The target was Glutaredoxin-C4 from Octopus.

Target sequence: MGNIEELVLSKINSKKVVIFSKSFCPFCSKAKQAFKDHIGSIITPDDYEVMELEDHPDAEKILDYLLDFTGSRTVPRVFINGVCIGGGDETVRLNCAGDLRRQLEM

Starting nanobody, the binder, numbered sequentially along its chain: QVQLQESGGGLVQAGGSLRLSCAASGRYLQHLTMGWFRQAPGKEREFVATVSLSFGTIVYADFVKGRFTLSRDNAKNMVYLQMNSLKPEDTAVYYCGARYVLRPGTSAEQYRYWGQGTQVTVSS

Folding the sequences together gives this model.
Amino acid sequence: MGNIEELVLSKINSKKVVIFSKSFCPFCSKAKQAFKDHIGSIITPDDYEVMELEDHPDAEKILDYLLDFTGSRTVPRVFINGVCIGGGDETVRLNCAGDLRRQLEM
Amino acid sequence: QVQLQESGGGLVQAGGSLRLSCAASGRYLQHLTMGWFRQAPGKEREFVATVSLSFGTIVYADFVKGRFTLSRDNAKNMVYLQMNSLKPEDTAVYYCGARYVLRPGTSAEQYRYWGQGTQVTVSS
């Protein structure tokens, strides 16, 4: 297993919610806010992690693997229980429909 | 990091059936796409069928035409190839292949981990 595969796979399995993000991206901010609505009720702060990529030395390699792994290299890349749910638009849509809460409770 | 072990090959008459099994061991197995390729003497390794273990998405080669069925048992990290209506041209070494991606691929070079293969021989 390559170093990038190990980094990504270990990260998405380390927390209930993992977001690959760039800190100034508006879509990333929307996805983060959707999960913040559930912290303190369904999940705890320890269930939630953001990996900010803009200063990461391997950012482009990580995004290349995420493209291969999930079908998209855009941020945010959002994972719940190790499963990619999509990006910012998908996250907000799922939250509005109540589906995000259901996935977080699993 | 992933190890694959095939079983279930053998000799069968044309029109017969075999069930191949592939057991996966290692880490993060739920994130694998895995399945079957085959190689006849003097030919390249040919796509047969693969499945995403997370999503259950299956892709079959055109020549399968419903004769082969891929299934999975995620609790055991097993993938099965049920081969029915076997023909002499199905004779090959069948290899289990895997890679950490969520989308099934149809090209052998997309796969990183391989078993040692199991021989399937279909007599006329």

All structures and binding outcomes described here came from computation, and none was measured.

## Variant 1: Y28W

The first swap was Y28W, in the binder's CDR1. Y28 lay against the target's M1 and the helical residues L9, S10 and N13. As a result of the swap, predicted affinity held about steady. Tryptophan kept L9, S10 and N13 but lost M1, so the larger ring apparently offered no net benefit. The starting design remained the template, the design on which the next swap was made.

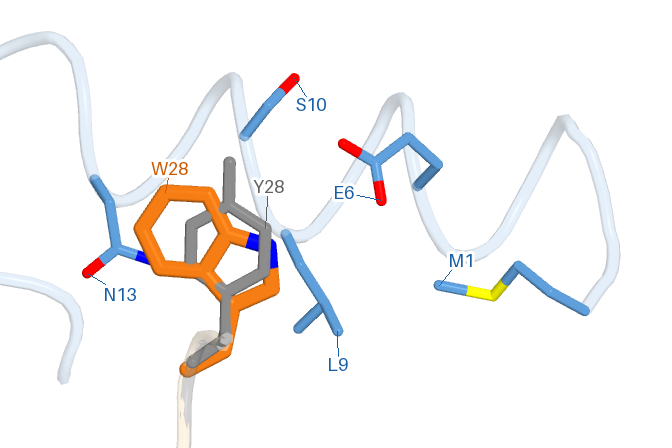
Y28W, with the old side chain in gray, the new one in orange, and target residues M1, E6, L9, S10 and N13 in blue. Here and below, any dashes link polar atoms that lie close in one sampled model; a bond that most other predictions lack is treated as absent in the text.

## Variant 2: R99T

R99, in the binder's CDR3, formed a salt bridge with D68 on a target helix. Introduced into the binder, R99T gave a weaker predicted affinity. The complex could not be modelled reliably, so the new contacts were unknown. Threonine is short and uncharged, and losing the ion pair was the likely cost. R99 stayed.

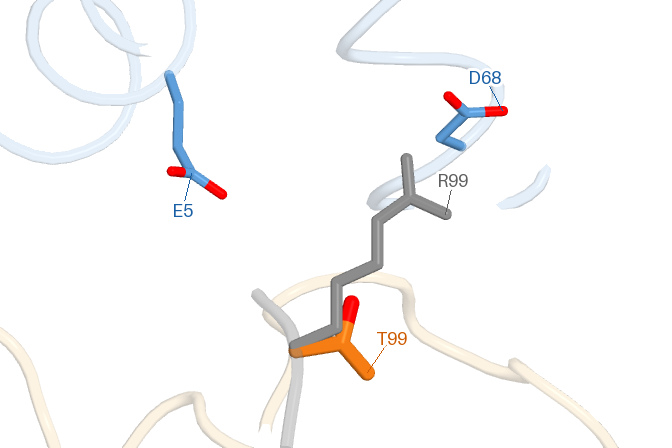
R99T beside target residues E5 and D68.

## Variant 3: Y113W

Y113W changed a CDR3 residue that only grazed the target's M1 and E5. Predicted affinity fell in the compromised class, and no dependable binding arrangement emerged. Such faint contacts did not explain the decline, although the bulkier ring may have disturbed the loop itself. Y113 was retained.

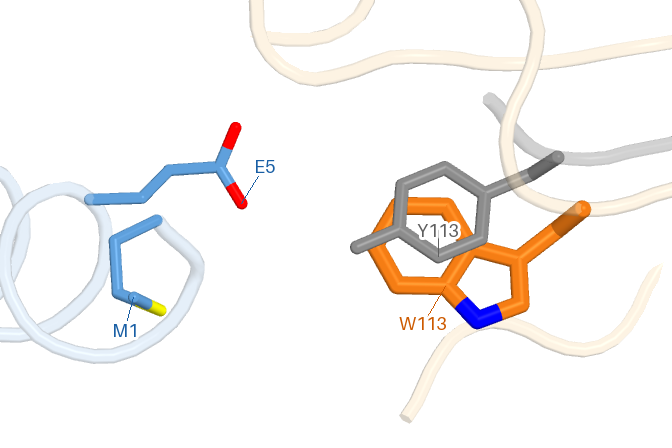
Y113W near target residues M1 and E5.

## Variant 4: L102Y

L102, in CDR3, rested against the target's F69, and their backbones shared a hydrogen bond. Modelling placed L102Y above the template. Tyrosine preserved both interactions, reached the target's T70 and hydrogen-bonded to the backbone of its G82. A longer side chain with a polar tip probably helped by engaging groups that leucine could not. This variant became the template.

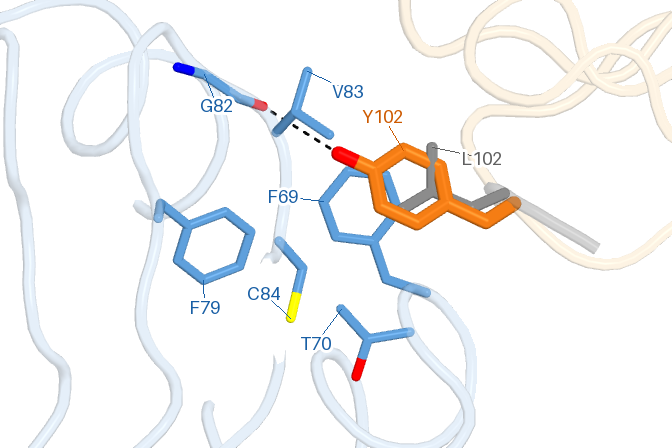
L102Y among target residues F69, T70, F79, G82, V83 and C84.

## Variant 5: Y28W with Y102

Y28W was next made in the template carrying Y102, where Y28 still touched the target's M1, L9, S10 and N13. With this swap, the binder was predicted to bind much less avidly.

W28 touched the same residues, but contacts shifted elsewhere. The binder's H31 lost its hydrogen bond to the target's N13, and its F55 left V83. Y102 traded its bond to the G82 backbone for one to the C84 backbone, and also leaned on C84. The larger ring may have nudged the whole binder, at a cost that depended on the rest of the sequence. Y28 stayed.

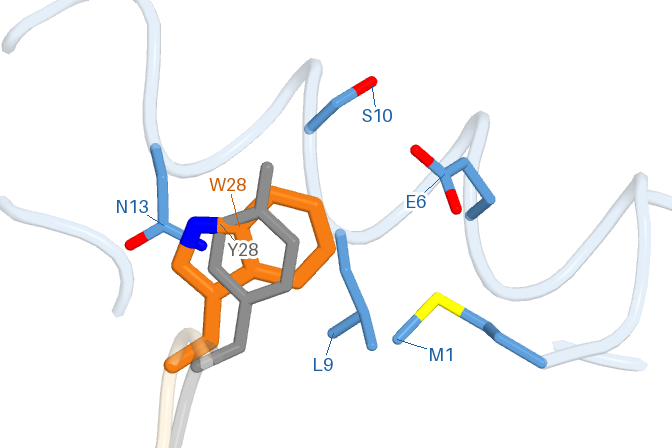
Y28W in the Y102 template, with target residues M1, E6, L9, S10 and N13.

## Variant 6: Y102S

Besides its backbone bond to the target's F69, the binder's Y102 contacted F69 and T70 and hydrogen-bonded to the G82 backbone. As a result of Y102S, computed affinity decreased. Serine kept its interactions with F69 and added a hydrogen bond to that residue's backbone, while the binder's R103 met the target's G71. These gains apparently did not make up for losing T70 and G82, and the template kept Y102.

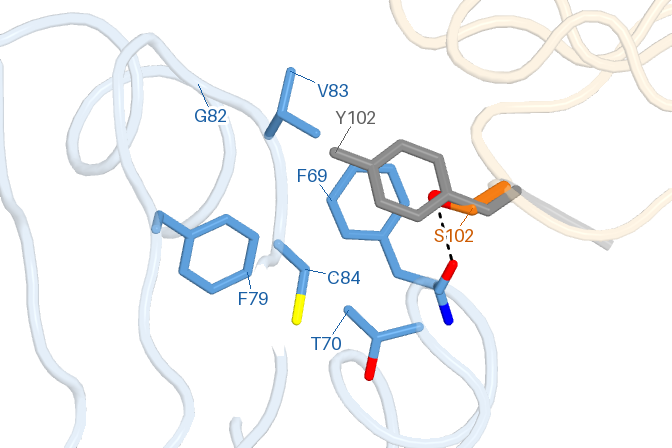
Y102S with target residues F69, T70, F79, G82, V83 and C84.

## Variant 7: Y100G

Y100, in CDR3, lay against the target's M1 and L9, and its backbone hydrogen-bonded to Y65. Introducing Y100G severely compromised predicted affinity and left the binder's placement uncertain. Glycine removes the ring that covered those hydrophobic residues and makes a loop more flexible, and either effect could have contributed. The swap was discarded.

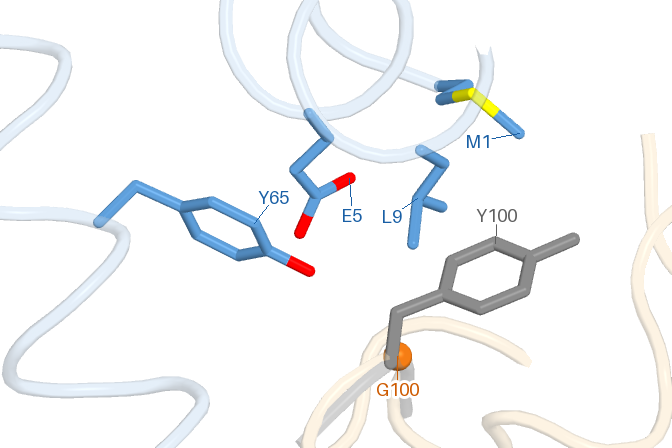
Y100G laid onto the template's pose, with target residues M1, E5, L9 and Y65.

## Variant 8: Y28F

Y28F removed the hydroxyl from the CDR1 ring that contacted the target's M1, L9, S10 and N13. The predicted affinity class was again the test, and it came out compromised. Phenylalanine retained all those neighbors. Elsewhere, the binder's Y100 lost its backbone bond to the target's Y65, while Y102 gained contact with C84 and a bond to its backbone. The hydroxyl may have suited this partly polar surface, though the local contacts did not establish why. Y28 was kept.

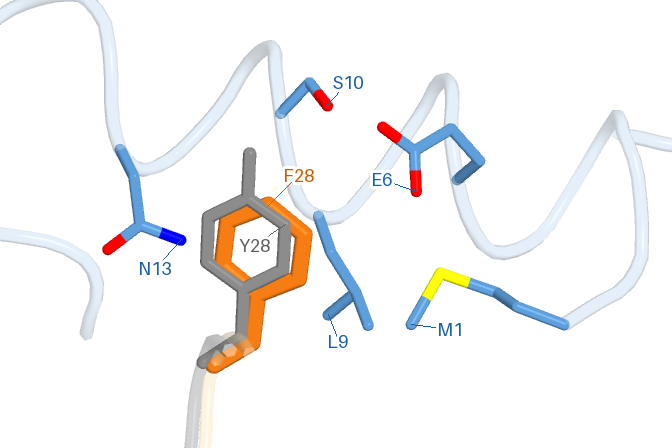
Y28F against target residues M1, E6, L9, S10 and N13.

## Variant 9: F55V

F55, in the binder's CDR2, leaned on V83 in a target strand. Modelling put F55V below the template. Valine made no lasting contact with the target, although the binder's Y102 gained a hydrogen bond to the C84 backbone. Valine is hydrophobic but was probably too short to reach V83, and F55 remained.

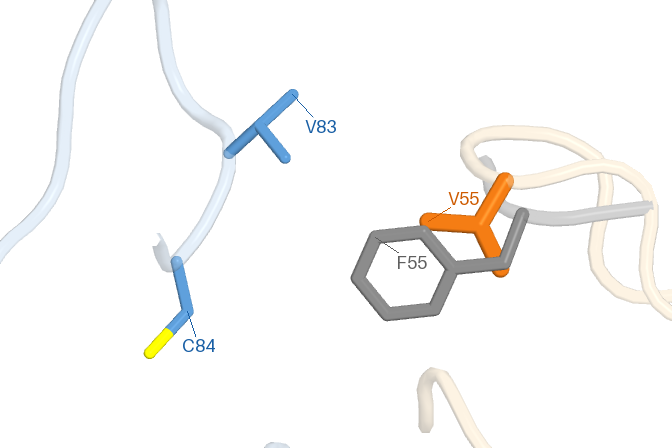
F55V near target residues V83 and C84.

## Variant 10: Y102D

Y102D put a short, acidic side chain in place of the CDR3 ring that touched the target's F69 and T70 and bonded to the G82 backbone. With it, the binder was expected to bind more avidly.

D102 kept the contact and backbone bond with F69 but gave up T70 and G82. The binder's Y100 lost its bond to Y65, and V101 lost contact with D68. Meanwhile, the neighboring R103 gained hydrogen bonds to the target backbone at D68 and F69. Aspartate may have favored a loop shape that positioned this arginine. Small size alone was an unlikely explanation, since serine had fared worse than tyrosine. The D102 variant became the template.

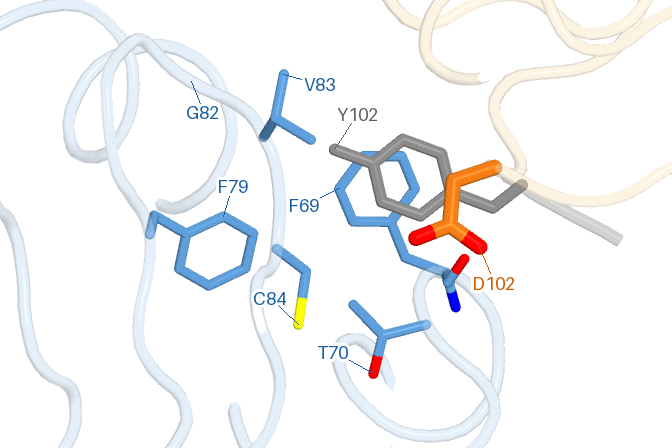
Y102D among target residues F69, T70, F79, G82, V83 and C84.

## Variant 11: R99S

In the new template, the binder's R99 still formed its salt bridge with the target's D68. As a result of R99S, predicted affinity dropped steeply, and the model yielded no trustworthy complex. As with threonine, a short hydroxyl-bearing side chain apparently could not replace arginine's reach and positive charge. R99 stayed.

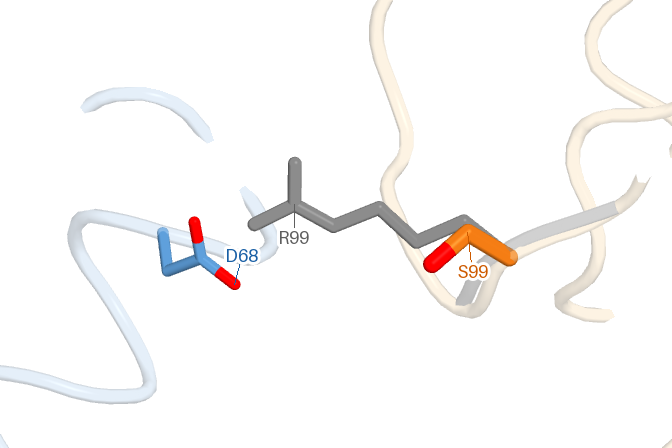
R99S laid onto the template's pose, with target residue D68.

## Variant 12: V101A

V101, in CDR3, sat against the target's F69. Introduced into the binder, V101A gave an improved predicted affinity. Alanine only brushed D68 and F69, and the binder's D102 shifted its side-chain contact from F69 to T70. Removing the branched side chain may have let the loop settle more comfortably against the helix, though the contacts alone did not account for the gain. This variant became the template.

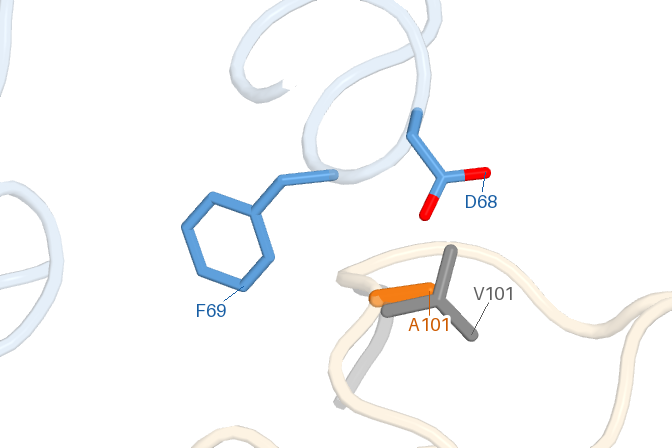
V101A beside target residues D68 and F69.

## Variant 13: D102F

The binder's D102 now touched the target's T70 and kept the backbone bond to F69. For D102F, predicted affinity was classed as heavily compromised. Phenylalanine preserved that bond and spread across the target's F69, T70, F79, V83 and C84, so broader contact did not mean a better design. Aspartate's charge or its influence on the loop was presumably worth more than the extra hydrophobic surface. D102 was retained.

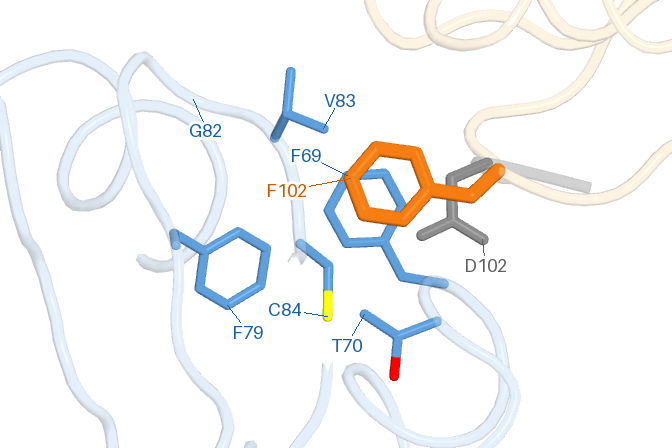
D102F among target residues F69, T70, F79, G82, V83 and C84.

## Variant 14: R103F

R103, in CDR3, hydrogen-bonded to the target backbone at D68 and F69 and lay along T70 and G71. Modelling placed R103F below the template. Phenylalanine touched F69, T70 and G71 but made no hydrogen bonds, and the binder's Q1 lost contact with the target's M1. Backbone carbonyls near the end of a helix are good partners for arginine, and a nonpolar ring probably left them unsatisfied. R103 stayed.

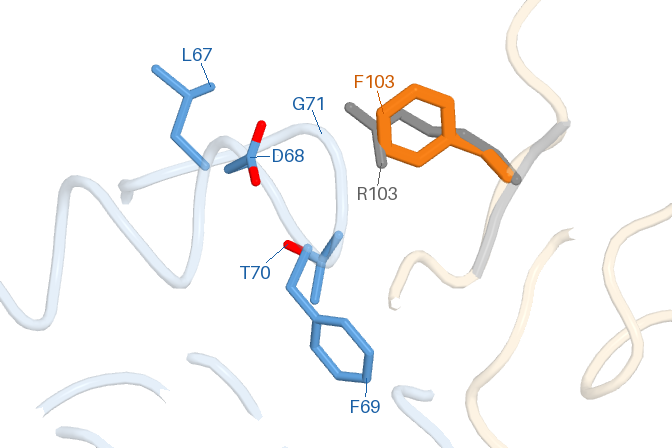
R103F with target residues L67, D68, F69, T70 and G71.

## Variant 15: D102S

D102S replaced the CDR3 aspartate that contacted the target's T70 and shared a backbone bond with F69. With this swap, the binder was expected to bind far less avidly. Serine kept the backbone bond and added another hydrogen bond to the F69 backbone, but lost T70. The result suggested that the carboxylate supplied something a small polar group could not, although no salt bridge to the target explained it. The template kept D102.

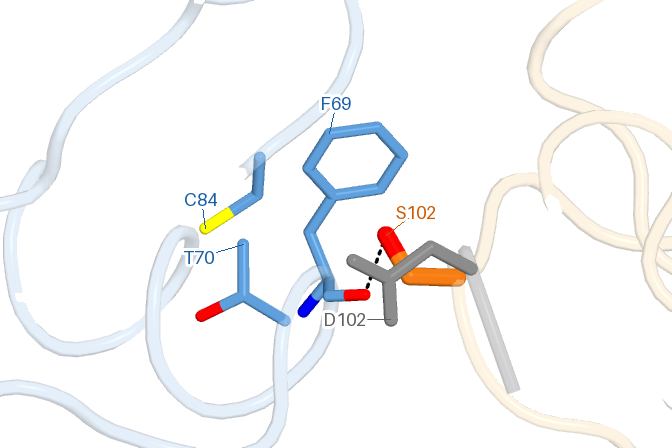
D102S beside target residues F69, T70 and C84.

## Variant 16: R112K

R112, in CDR3, had formed a salt bridge with the target's E5 in the starting design, but in this template it only grazed E5. After R112K, predicted affinity held roughly level. Lysine made faint contact with the target's M1, while the binder's Q1, Y28 and Y100 all lost theirs with it. Keeping the charge at a peripheral position probably changed little, and the M1 contacts seemed dispensable here. The template was unchanged.

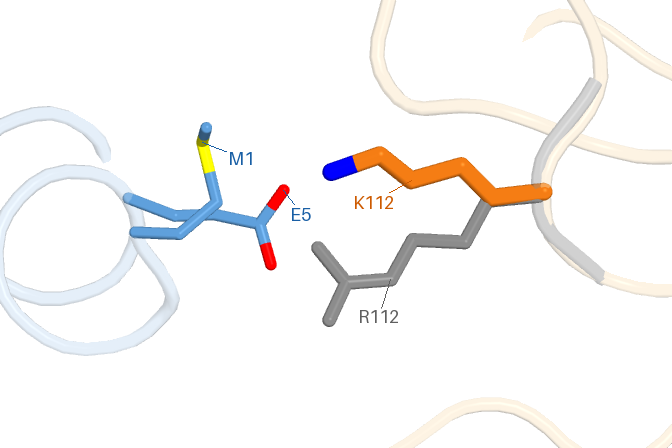
R112K near target residues M1 and E5.

## The resulting design

The best design was variant 12, which differed from the start by V101A and L102D, the latter reached by way of tyrosine. It was predicted to bind far better than the starting nanobody, and its interface was modelled with confidence.

Final sequence: QVQLQESGGGLVQAGGSLRLSCAASGRYLQHLTMGWFRQAPGKEREFVATVSLSFGTIVYADFVKGRFTLSRDNAKNMVYLQMNSLKPEDTAVYYCGARYADRPGTSAEQYRYWGQGTQVTVSS

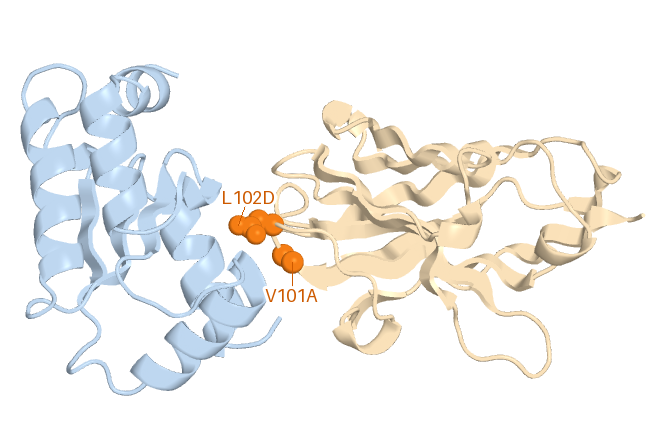
The whole final complex, with the target in pale blue, the binder in pale orange and the side chains that differ from the start as orange spheres.

## What the target wanted

Along the target's D68 to G71 stretch, the predictions favored arginine at binder position 99 to pair with D68, and arginine at 103 to bond to the backbone. Between them, they preferred alanine to valine at 101 and aspartate at 102, whose backbone bond to F69 persisted with every side chain tried.

On the target's first helix, they favored tyrosine at binder positions 28 and 100, both covering L9, with Y28 also hydrogen-bonding to E6 in the final model. The binder's R27 paired with E6, and Q30 and H31 bonded to N13, but those positions were never varied. At 55, phenylalanine reached the target's V83 where valine did not.

The predictions argued against short neutral residues at 99, glycine at 100, serine or phenylalanine at 102, phenylalanine at 103, tryptophan at 113, and either alternative ring at 28. Position 112 tolerated lysine. Overall, they favored well-placed charged and polar groups in CDR3, flanked by the existing aromatic contacts, over simply touching more of the target.